The starting design was a nanobody that sat with all three of its binding loops against a largely helical surface of the DUF3447 domain-containing protein from Trichomonas vaginalis. None of the binders described here was made or assayed, so every structure and every effect on binding is a prediction.

Target sequence: MSECLKIQEPDYDCMEYAIISHNIDFVTFLMNVYNIEIDLFYCGWFNNLESFLVYFDQTNDINKCFVDSAMFDTPSLLEYFLSHGANINEKDNNGRTALHIAVKIII

Starting nanobody: EVQLVESGGGVVQPGGSLRLSCVASRIDIRRNPMAWYRQTPGNQRDWLATILGRDIANYADSVKGRFTVSRDNAKNTVYLQMNSLRPEDTALYYCRDERNDYWGQGTLVTVSS

Predicted starting complex, target first:
Amino acid sequence: MSECLKIQEPDYDCMEYAIISHNIDFVTFLMNVYNIEIDLFYCGWFNNLESFLVYFDQTNDINKCFVDSAMFDTPSLLEYFLSHGANINEKDNNGRTALHIAVKIII
Amino acid sequence: EVQLVESGGGVVQPGGSLRLSCVASRIDIRRNPMAWYRQTPGNQRDWLATILGRDIANYADSVKGRFTVSRDNAKNTVYLQMNSLRPEDTALYYCRDERNDYWGQGTLVTVSS
Repeated sequence: MSECLKIQEPDYDCMEYAIISHNIDFVTFLMNVYNIEIDLFYCGWFNNLESFLVYFDQTNDINKCFVDSAMFDTPSLLEYFLSHGANINEKDNNGRTALHIAVKIII
Repeated sequence: EVQLVESGGGVVQPGGSLRLSCVASRIDIRRNPMAWYRQTPGNQRDWLATILGRDIANYADSVKGRFTVSRDNAKNTVYLQMNSLRPEDTALYYCRDERNDYWGQGTLVTVSS
């Protein structure tokens, strides 16, 4: 935490490190104080569900969170978003659906 | 369009070293996990190493201690330093952008006496 603040304002790399280290206090600090967006790809890659849910709480972006939650291999999370209005055919910025993302992890 | 171009492959004797490069164009790889894979004929691609952010790297057990992944953000380039090469390291080596699922064309490494 302190290393990211010593010389300049924290940046995207600081948020990535906070997510990787599962430092939820630093994640929420970076988001709330410096408006640095939580990267949902890193949340999924490093199994940081807590930071993912902070993003959802702050944005209420059901469709984006549905698609990006596919990385967690947690069917109940996908069911939660679908039951709350997520579009099963929603695509991420690369045109991938939740199914595409889930299959990518297997290989 | 986005391109990943690997280079630096070649023929080397056992115990030798090679440094592979992967130059990215039309995509900023600084924020992407970048990985190296290799493939032998008739087999699927095997993961070797991934670099995340500036300096966080993970390695497959088969190459840990011998291979080092690094990046140069100014050149938009990822490297694989391969030391103590063995004949079983002979393969086509690929660079991959793990966020966006882009692959390079591969660069051939041959380790033979």

Residues are numbered sequentially along each chain, without an antibody numbering scheme. In CDR1, the binder's Arg31 lay against target Tyr12, and Pro33 against Phe41 and Tyr42. In CDR2, Leu52 touched target Phe46, Asp55 hydrogen-bonded to Tyr17, and Ile56 rested on Tyr17 and Ile20. In CDR3, Glu98 leaned on target Trp45, Arg99 engaged Asp39, Phe41 and Arg96, Asn100 hydrogen-bonded to Asn94, and Asp101 paired with Arg96 and Lys104.

Each candidate was built from the best design so far, called the parent, and its swaps were kept only if it ranked better. Swapped residues always belong to the binder.

The first candidate put tryptophan in place of Asp101 in CDR3, and it ranked better, becoming the parent. The aspartate had formed salt bridges with target Arg96 and Lys104. The indole ring packed against both of those residues and also reached target Ile101. Arginine and lysine carry long hydrocarbon stems beneath their charges, and covering these was probably worth more than ion pairs that must compete with water.

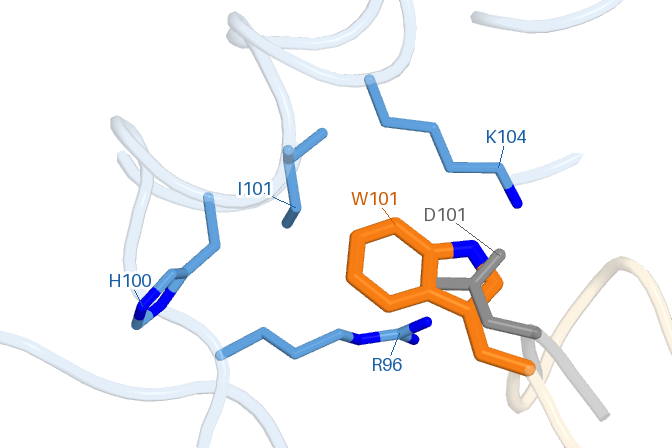
Tryptophan in place of Asp101 beside target Arg96, His100, Ile101 and Lys104, with the old side chain gray, the new one orange and the target's residues blue. Each close-up shows one of several predicted models, with close polar atoms joined by dashes; some don't hold up in repeat predictions, and the text doesn't count them.

Tyrosine in place of Leu52, leucine in place of Ile56, arginine in place of Glu98 and asparagine in place of Tyr102 together ranked worse. Leu52 had touched target Trp45 and Phe46, whereas tyrosine kept only Phe46. Leu56 stayed on target Ile20, and Arg98 stayed on Trp45 while adding a hydrogen bond to the backbone of Ile107. Asn102 lost a faint touch on target Asn94, and the binder's Arg31 lost a salt bridge to Glu16. No single swap could be blamed.

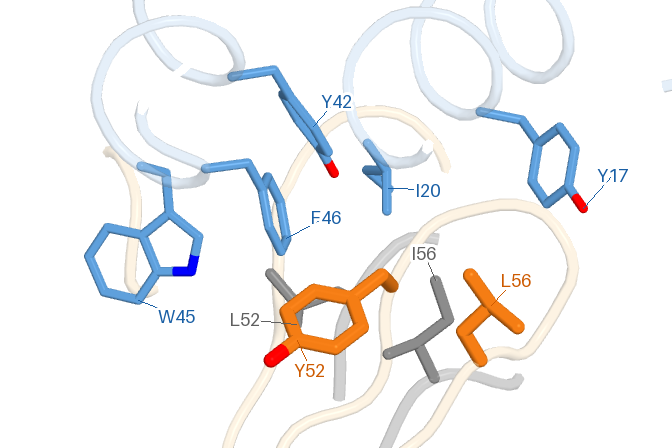
Tyrosine in place of Leu52 and leucine in place of Ile56, near target Tyr17, Ile20, Tyr42, Trp45 and Phe46.

Another candidate combined valine in place of Ile29, isoleucine in place of Leu52, tyrosine in place of Asn100 and aspartate in place of Trp101. It ranked worse. Position 29 stayed clear of the target, while Ile52 added contact with target Tyr42 and Tyr100 engaged Asn94. Asp101 recovered its salt bridges but gave up the tryptophan's packing, a likely cost given the earlier comparison of those two residues.

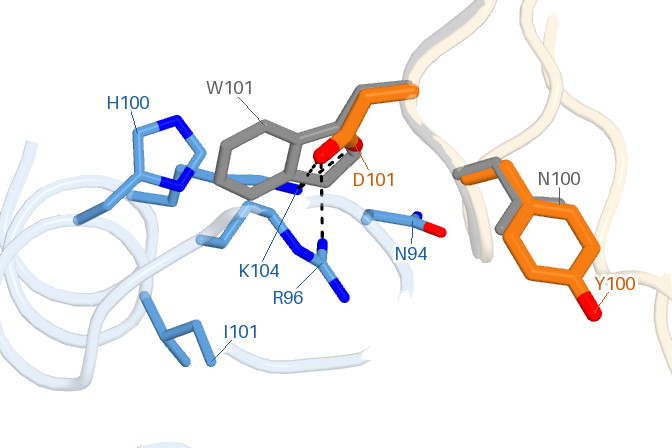
Aspartate in place of Trp101 and tyrosine in place of Asn100, with target Asn94, Arg96, His100, Ile101 and Lys104.

With serine in place of Gly53, glycine in place of Arg54, tyrosine in place of Asn100 and glutamate in place of Trp101, the design ranked worse. Ser53 gained a hydrogen bond to target Glu16 and Tyr100 lay against Asn94, but removing Arg54 removed a salt bridge to Asp13. Glu101 paired with target Arg96 and Lys104, as aspartate had. The result was consistent with a preference for the ring there, though the swaps were not separated.

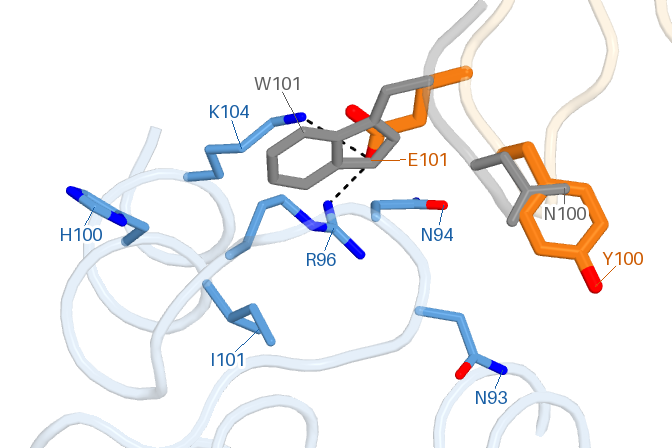
Glutamate in place of Trp101 and tyrosine in place of Asn100, with target Asn93, Asn94, Arg96, His100, Ile101 and Lys104.

Glycine in place of Arg31, valine in place of Asn32, glutamate in place of Pro33 and serine in place of Asn100 made a candidate that ranked far worse. It could not be placed reliably on the target. In the parent, Arg31 had touched target Tyr12 and paired with Glu16 and Asp39, and Pro33 had rested on Phe41, while both asparagines only grazed the surface. Removing a positive charge and adding a negative one near these acids may have been the trouble.

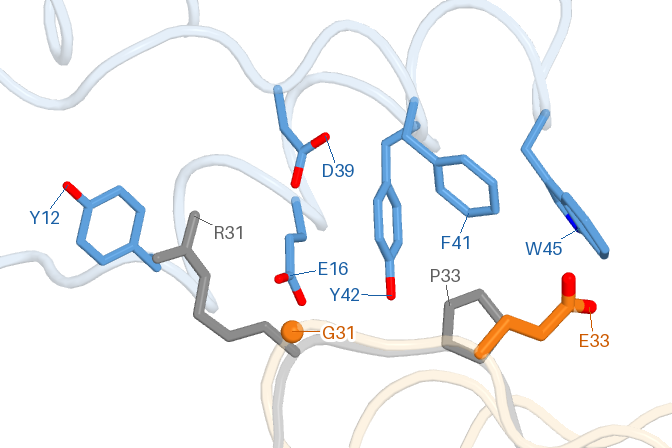
Glycine in place of Arg31 and glutamate in place of Pro33, laid onto the parent's pose near target Tyr12, Glu16, Asp39, Phe41, Tyr42 and Trp45.

Isoleucine in place of Pro33, paired with glycine in place of Trp101, ranked worse. The isoleucine reached beyond target Phe41 to Tyr42, Trp45 and Phe46, but glycine left the patch around Arg96, Ile101 and Lys104 without its ring. Either swap could have been costly, since touching more residues does not guarantee a better fit.

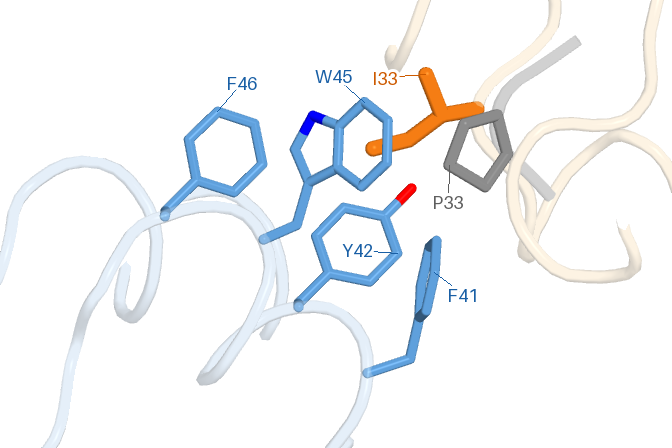
Isoleucine in place of Pro33 among target Phe41, Tyr42, Trp45 and Phe46.

In CDR2, glutamine in place of Leu52 and methionine in place of Gly53 ranked better, and both passed into the new parent. Gln52 kept contact with target Phe46 and hydrogen-bonded to Trp45, which leucine had only leaned on. Where glycine had scarcely reached the target, Met53 lay against Tyr42 and Phe46. A flexible, sulfur-containing chain suits aromatic faces, and an amide can pair with an indole NH, so both swaps may have contributed.

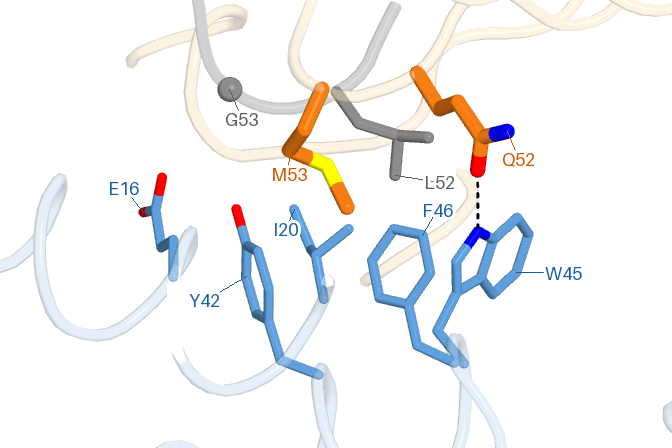
Glutamine in place of Leu52 and methionine in place of Gly53, with target Glu16, Ile20, Tyr42, Trp45 and Phe46.

The candidate with serine in place of Glu98 and lysine in place of Arg99 ranked far worse. Ser98 still touched target Trp45. Lys99 reproduced the arginine's salt bridge to target Asp39, its packing on Phe41 and its backbone hydrogen bond with Arg96. The contacts did not explain so large a drop.

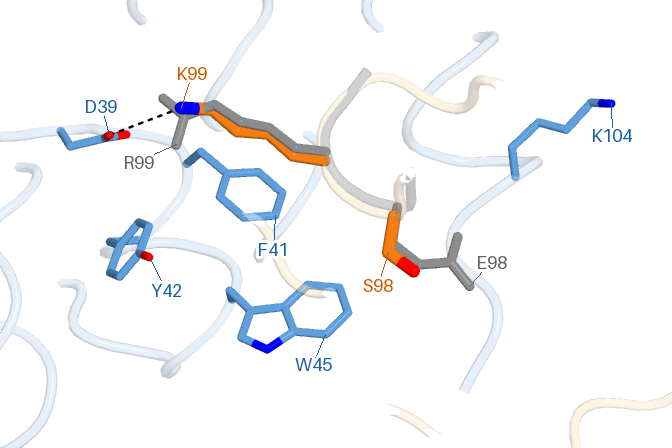
Lysine in place of Arg99 and serine in place of Glu98, with target Asp39, Phe41, Tyr42, Trp45 and Lys104.

Glutamine in place of Arg54, on its own, ranked about the same, so the parent stood. The arginine had been lying against target Tyr17, whereas glutamine hydrogen-bonded to Glu16 and touched Ile20. One set of contacts had apparently been traded for another of similar worth.

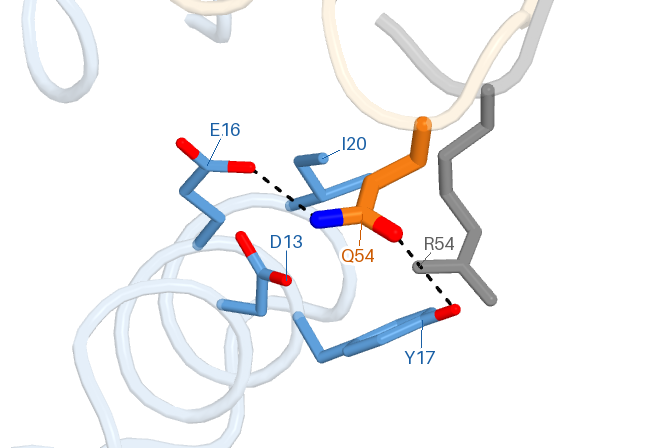
Glutamine in place of Arg54, near target Asp13, Glu16, Tyr17 and Ile20.

Glutamine in place of Arg54 was then joined by valine in place of Ile29, threonine in place of Ala57 and lysine in place of the binder's Arg96. This candidate ranked better and became the parent, with all four swaps. Gln54 hydrogen-bonded to target Glu16 and the backbone of Asp13, and packed against Glu16 and Ile20. Positions 29 and 57 made no lasting contact, and Lys96, like the arginine before it, sat near the like charge of target Lys104. Since glutamine alone had been neutral, the gain seemed to need one or more of the other swaps, perhaps through loop shape.

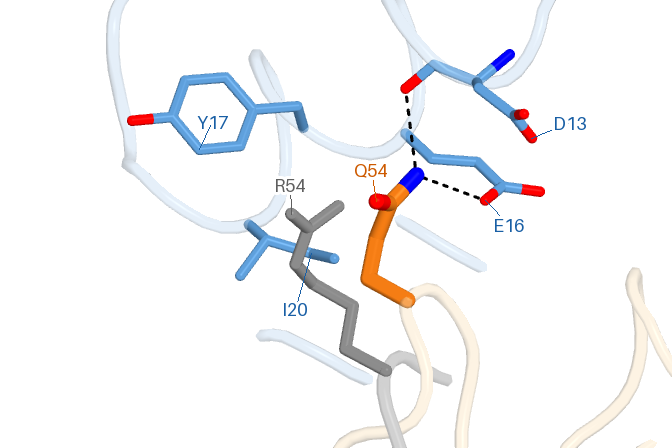
Glutamine in place of Arg54 in this combination, with target Asp13, Glu16, Tyr17 and Ile20.

Phenylalanine in place of Gln52 ranked far worse, and no dependable binding pose emerged. The swap removed the hydrogen bond to target Trp45 and introduced a rigid ring. Leucine had been accommodated here without that bond, so bulk may have mattered too, a reading that also fit the earlier candidate carrying tyrosine.

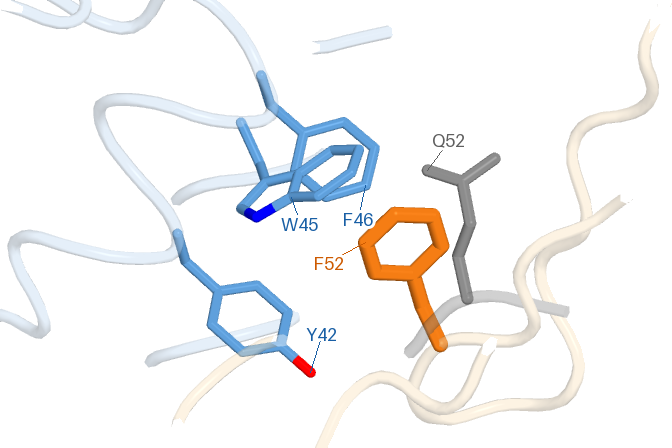
Phenylalanine in place of Gln52, beside target Tyr42, Trp45 and Phe46.

With asparagine in place of Arg99, the design ranked far worse and its position on the target became uncertain. The arginine had lain along target Phe41 while pairing with Asp39. A short, neutral side chain presumably could do neither job well.

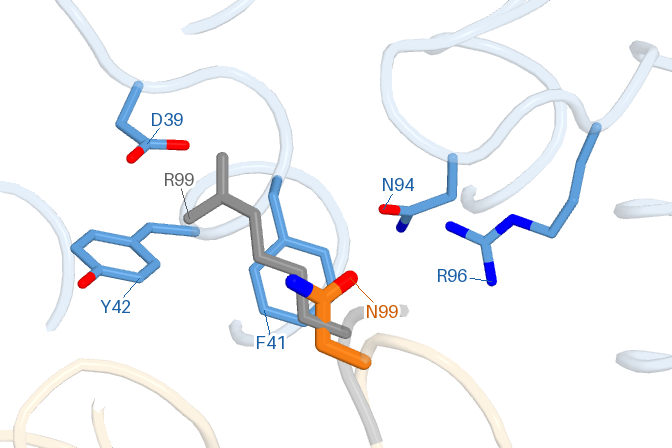
Asparagine in place of Arg99, with target Asp39, Phe41, Tyr42, Asn94 and Arg96.

Glutamine in place of Arg99 ranked worse, though less severely than asparagine. One carbon longer, it preserved the packing on target Phe41 and the backbone hydrogen bond with Arg96, but lacked the salt bridge to Asp39. Both length and charge therefore seemed to count. Lysine offers both, yet its candidate had fared badly, so either the arginine's flat guanidinium group also mattered or the accompanying Ser98 was costly.

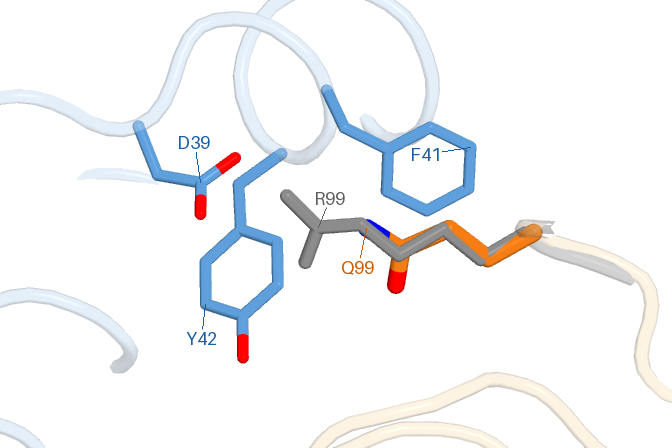
Glutamine in place of Arg99, beside target Asp39, Phe41 and Tyr42.

A candidate carrying phenylalanine in place of Pro33, valine in place of Ile56, leucine in place of Arg99 and glycine in place of Asn100 ranked far worse. It had no trustworthy pose from which to read contacts. The replaced residues had held target Phe41 and Trp45, Ile20, Asp39 and Asn94. Losing Arg99 had already proved costly by itself, but the other swaps may have added to the damage.

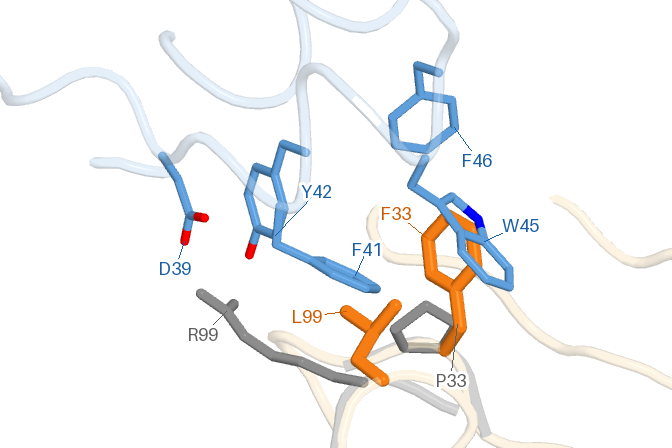
Leucine in place of Arg99 and phenylalanine in place of Pro33, laid onto the parent's pose near target Asp39, Phe41, Tyr42, Trp45 and Phe46.

Glycine in place of Pro33 ranked far worse. The proline ring had nestled against target Phe41 and Trp45, whereas glycine only brushed Phe41. The binder's Met53 picked up contact with both aromatics without rescuing the design. Proline probably supplied a compact nonpolar surface and a stiff backbone, which would also fit the poor showing of every candidate that replaced it.

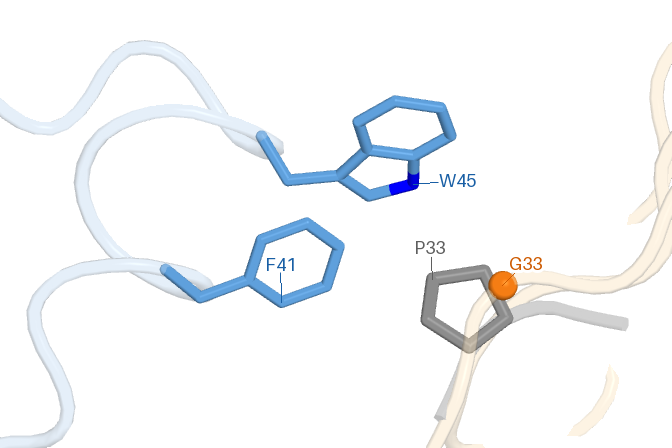
Glycine in place of Pro33, next to target Phe41 and Trp45.

Combining isoleucine in place of Arg31 with lysine in place of Arg99 gave a design that ranked far worse. Ile31 touched target Asp13 and Tyr42 and kept a backbone hydrogen bond to Tyr42, but lost the arginine's salt bridges to Asp13 and Glu16 and its packing on Tyr12. Lys99 again matched the contacts of Arg99. Both lysine candidates had now dropped sharply, which cast suspicion on that swap without isolating it.

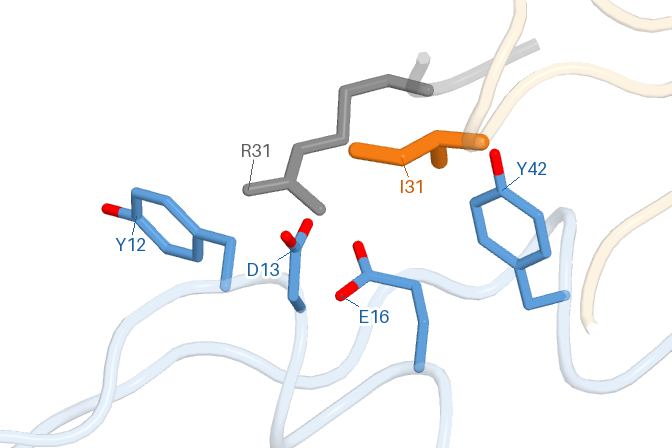
Isoleucine in place of Arg31, with target Tyr12, Asp13, Glu16 and Tyr42.

Alanine in place of Arg31, with nothing else changed, ranked worse. Only the backbone hydrogen bond to target Tyr42 survived, while the packing on Tyr12 and Glu16 and the salt bridges to Asp13 and Glu16 disappeared. This tied the loss to the arginine side chain, whose reach and charge appeared to suit this acidic stretch of helix.

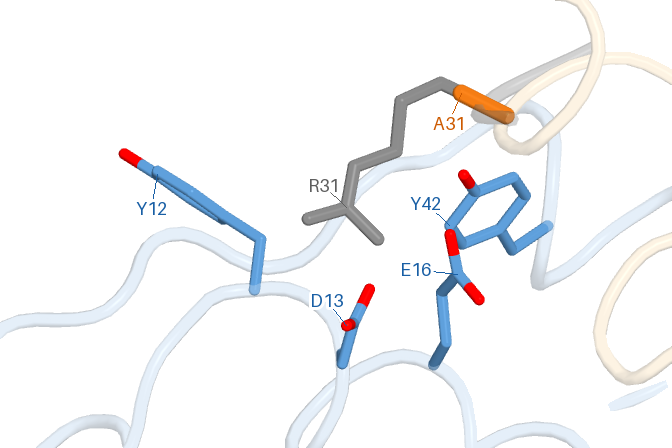
Alanine in place of Arg31, with target Tyr12, Asp13, Glu16 and Tyr42.

Serine in place of Arg30 together with arginine in place of Gln54 ranked worse. Arg30 had formed a salt bridge with target Asp13, and serine made no lasting contact. Arg54 lay against target Tyr17 and Ile20 but lacked the glutamine's hydrogen bonds. The two residues had been about equal at position 54 in an earlier parent, which pointed tentatively to Arg30 as the greater loss.

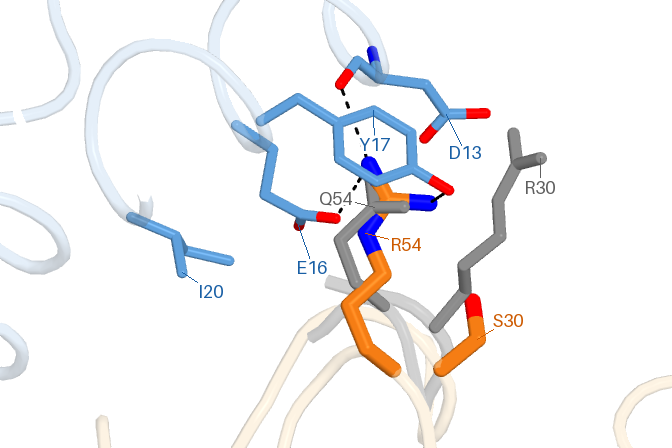
Arginine in place of Gln54 and serine in place of Arg30, near target Asp13, Glu16, Tyr17 and Ile20.

The best design overall was thus the parent carrying Val29, Gln52, Met53, Gln54, Thr57, Lys96 and Trp101. It ranked far better than the starting nanobody, although its predicted interface was only moderately confident.

Final nanobody: EVQLVESGGGVVQPGGSLRLSCVASRIDVRRNPMAWYRQTPGNQRDWLATIQMQDITNYADSVKGRFTVSRDNAKNTVYLQMNSLRPEDTALYYCKDERNWYWGQGTLVTVSS

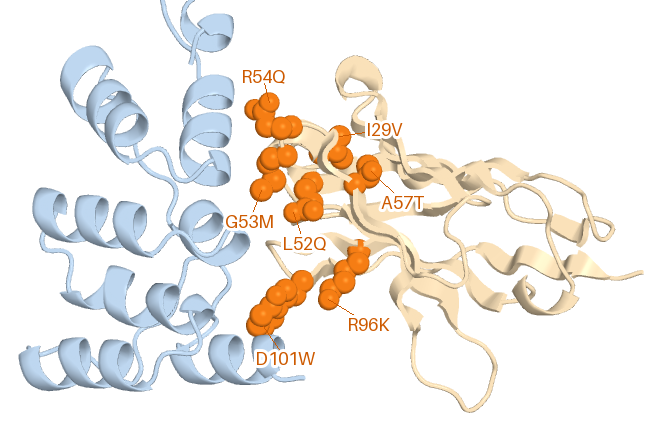
The whole final complex, with the target pale blue, the binder pale orange and the side chains that differ from the start as orange spheres.

Taken together, the predictions favored a binder that covered the target's aromatic cluster and met the acids beside it with arginine. Against target Phe41, Tyr42, Trp45 and Phe46, they favored a compact proline at binder position 33 and the flexible pair of Gln52 and Met53. For the acids, they favored Arg99 lying along Phe41 to reach Asp39, and Arg31, probably helped by Arg30, facing Asp13 and Glu16. At the target's Arg96, Ile101 and Lys104, they preferred a broad tryptophan ring at position 101 to a complementary charge. Position 54 accepted either glutamine or arginine, with glutamine in the best design.

The predictions argued against an aromatic ring at position 52, glycine at 33, an acid at 101, and shortening or neutralizing the arginines at 31 and 99. Even lysine at 99 was doubtful, despite making the same contacts as arginine.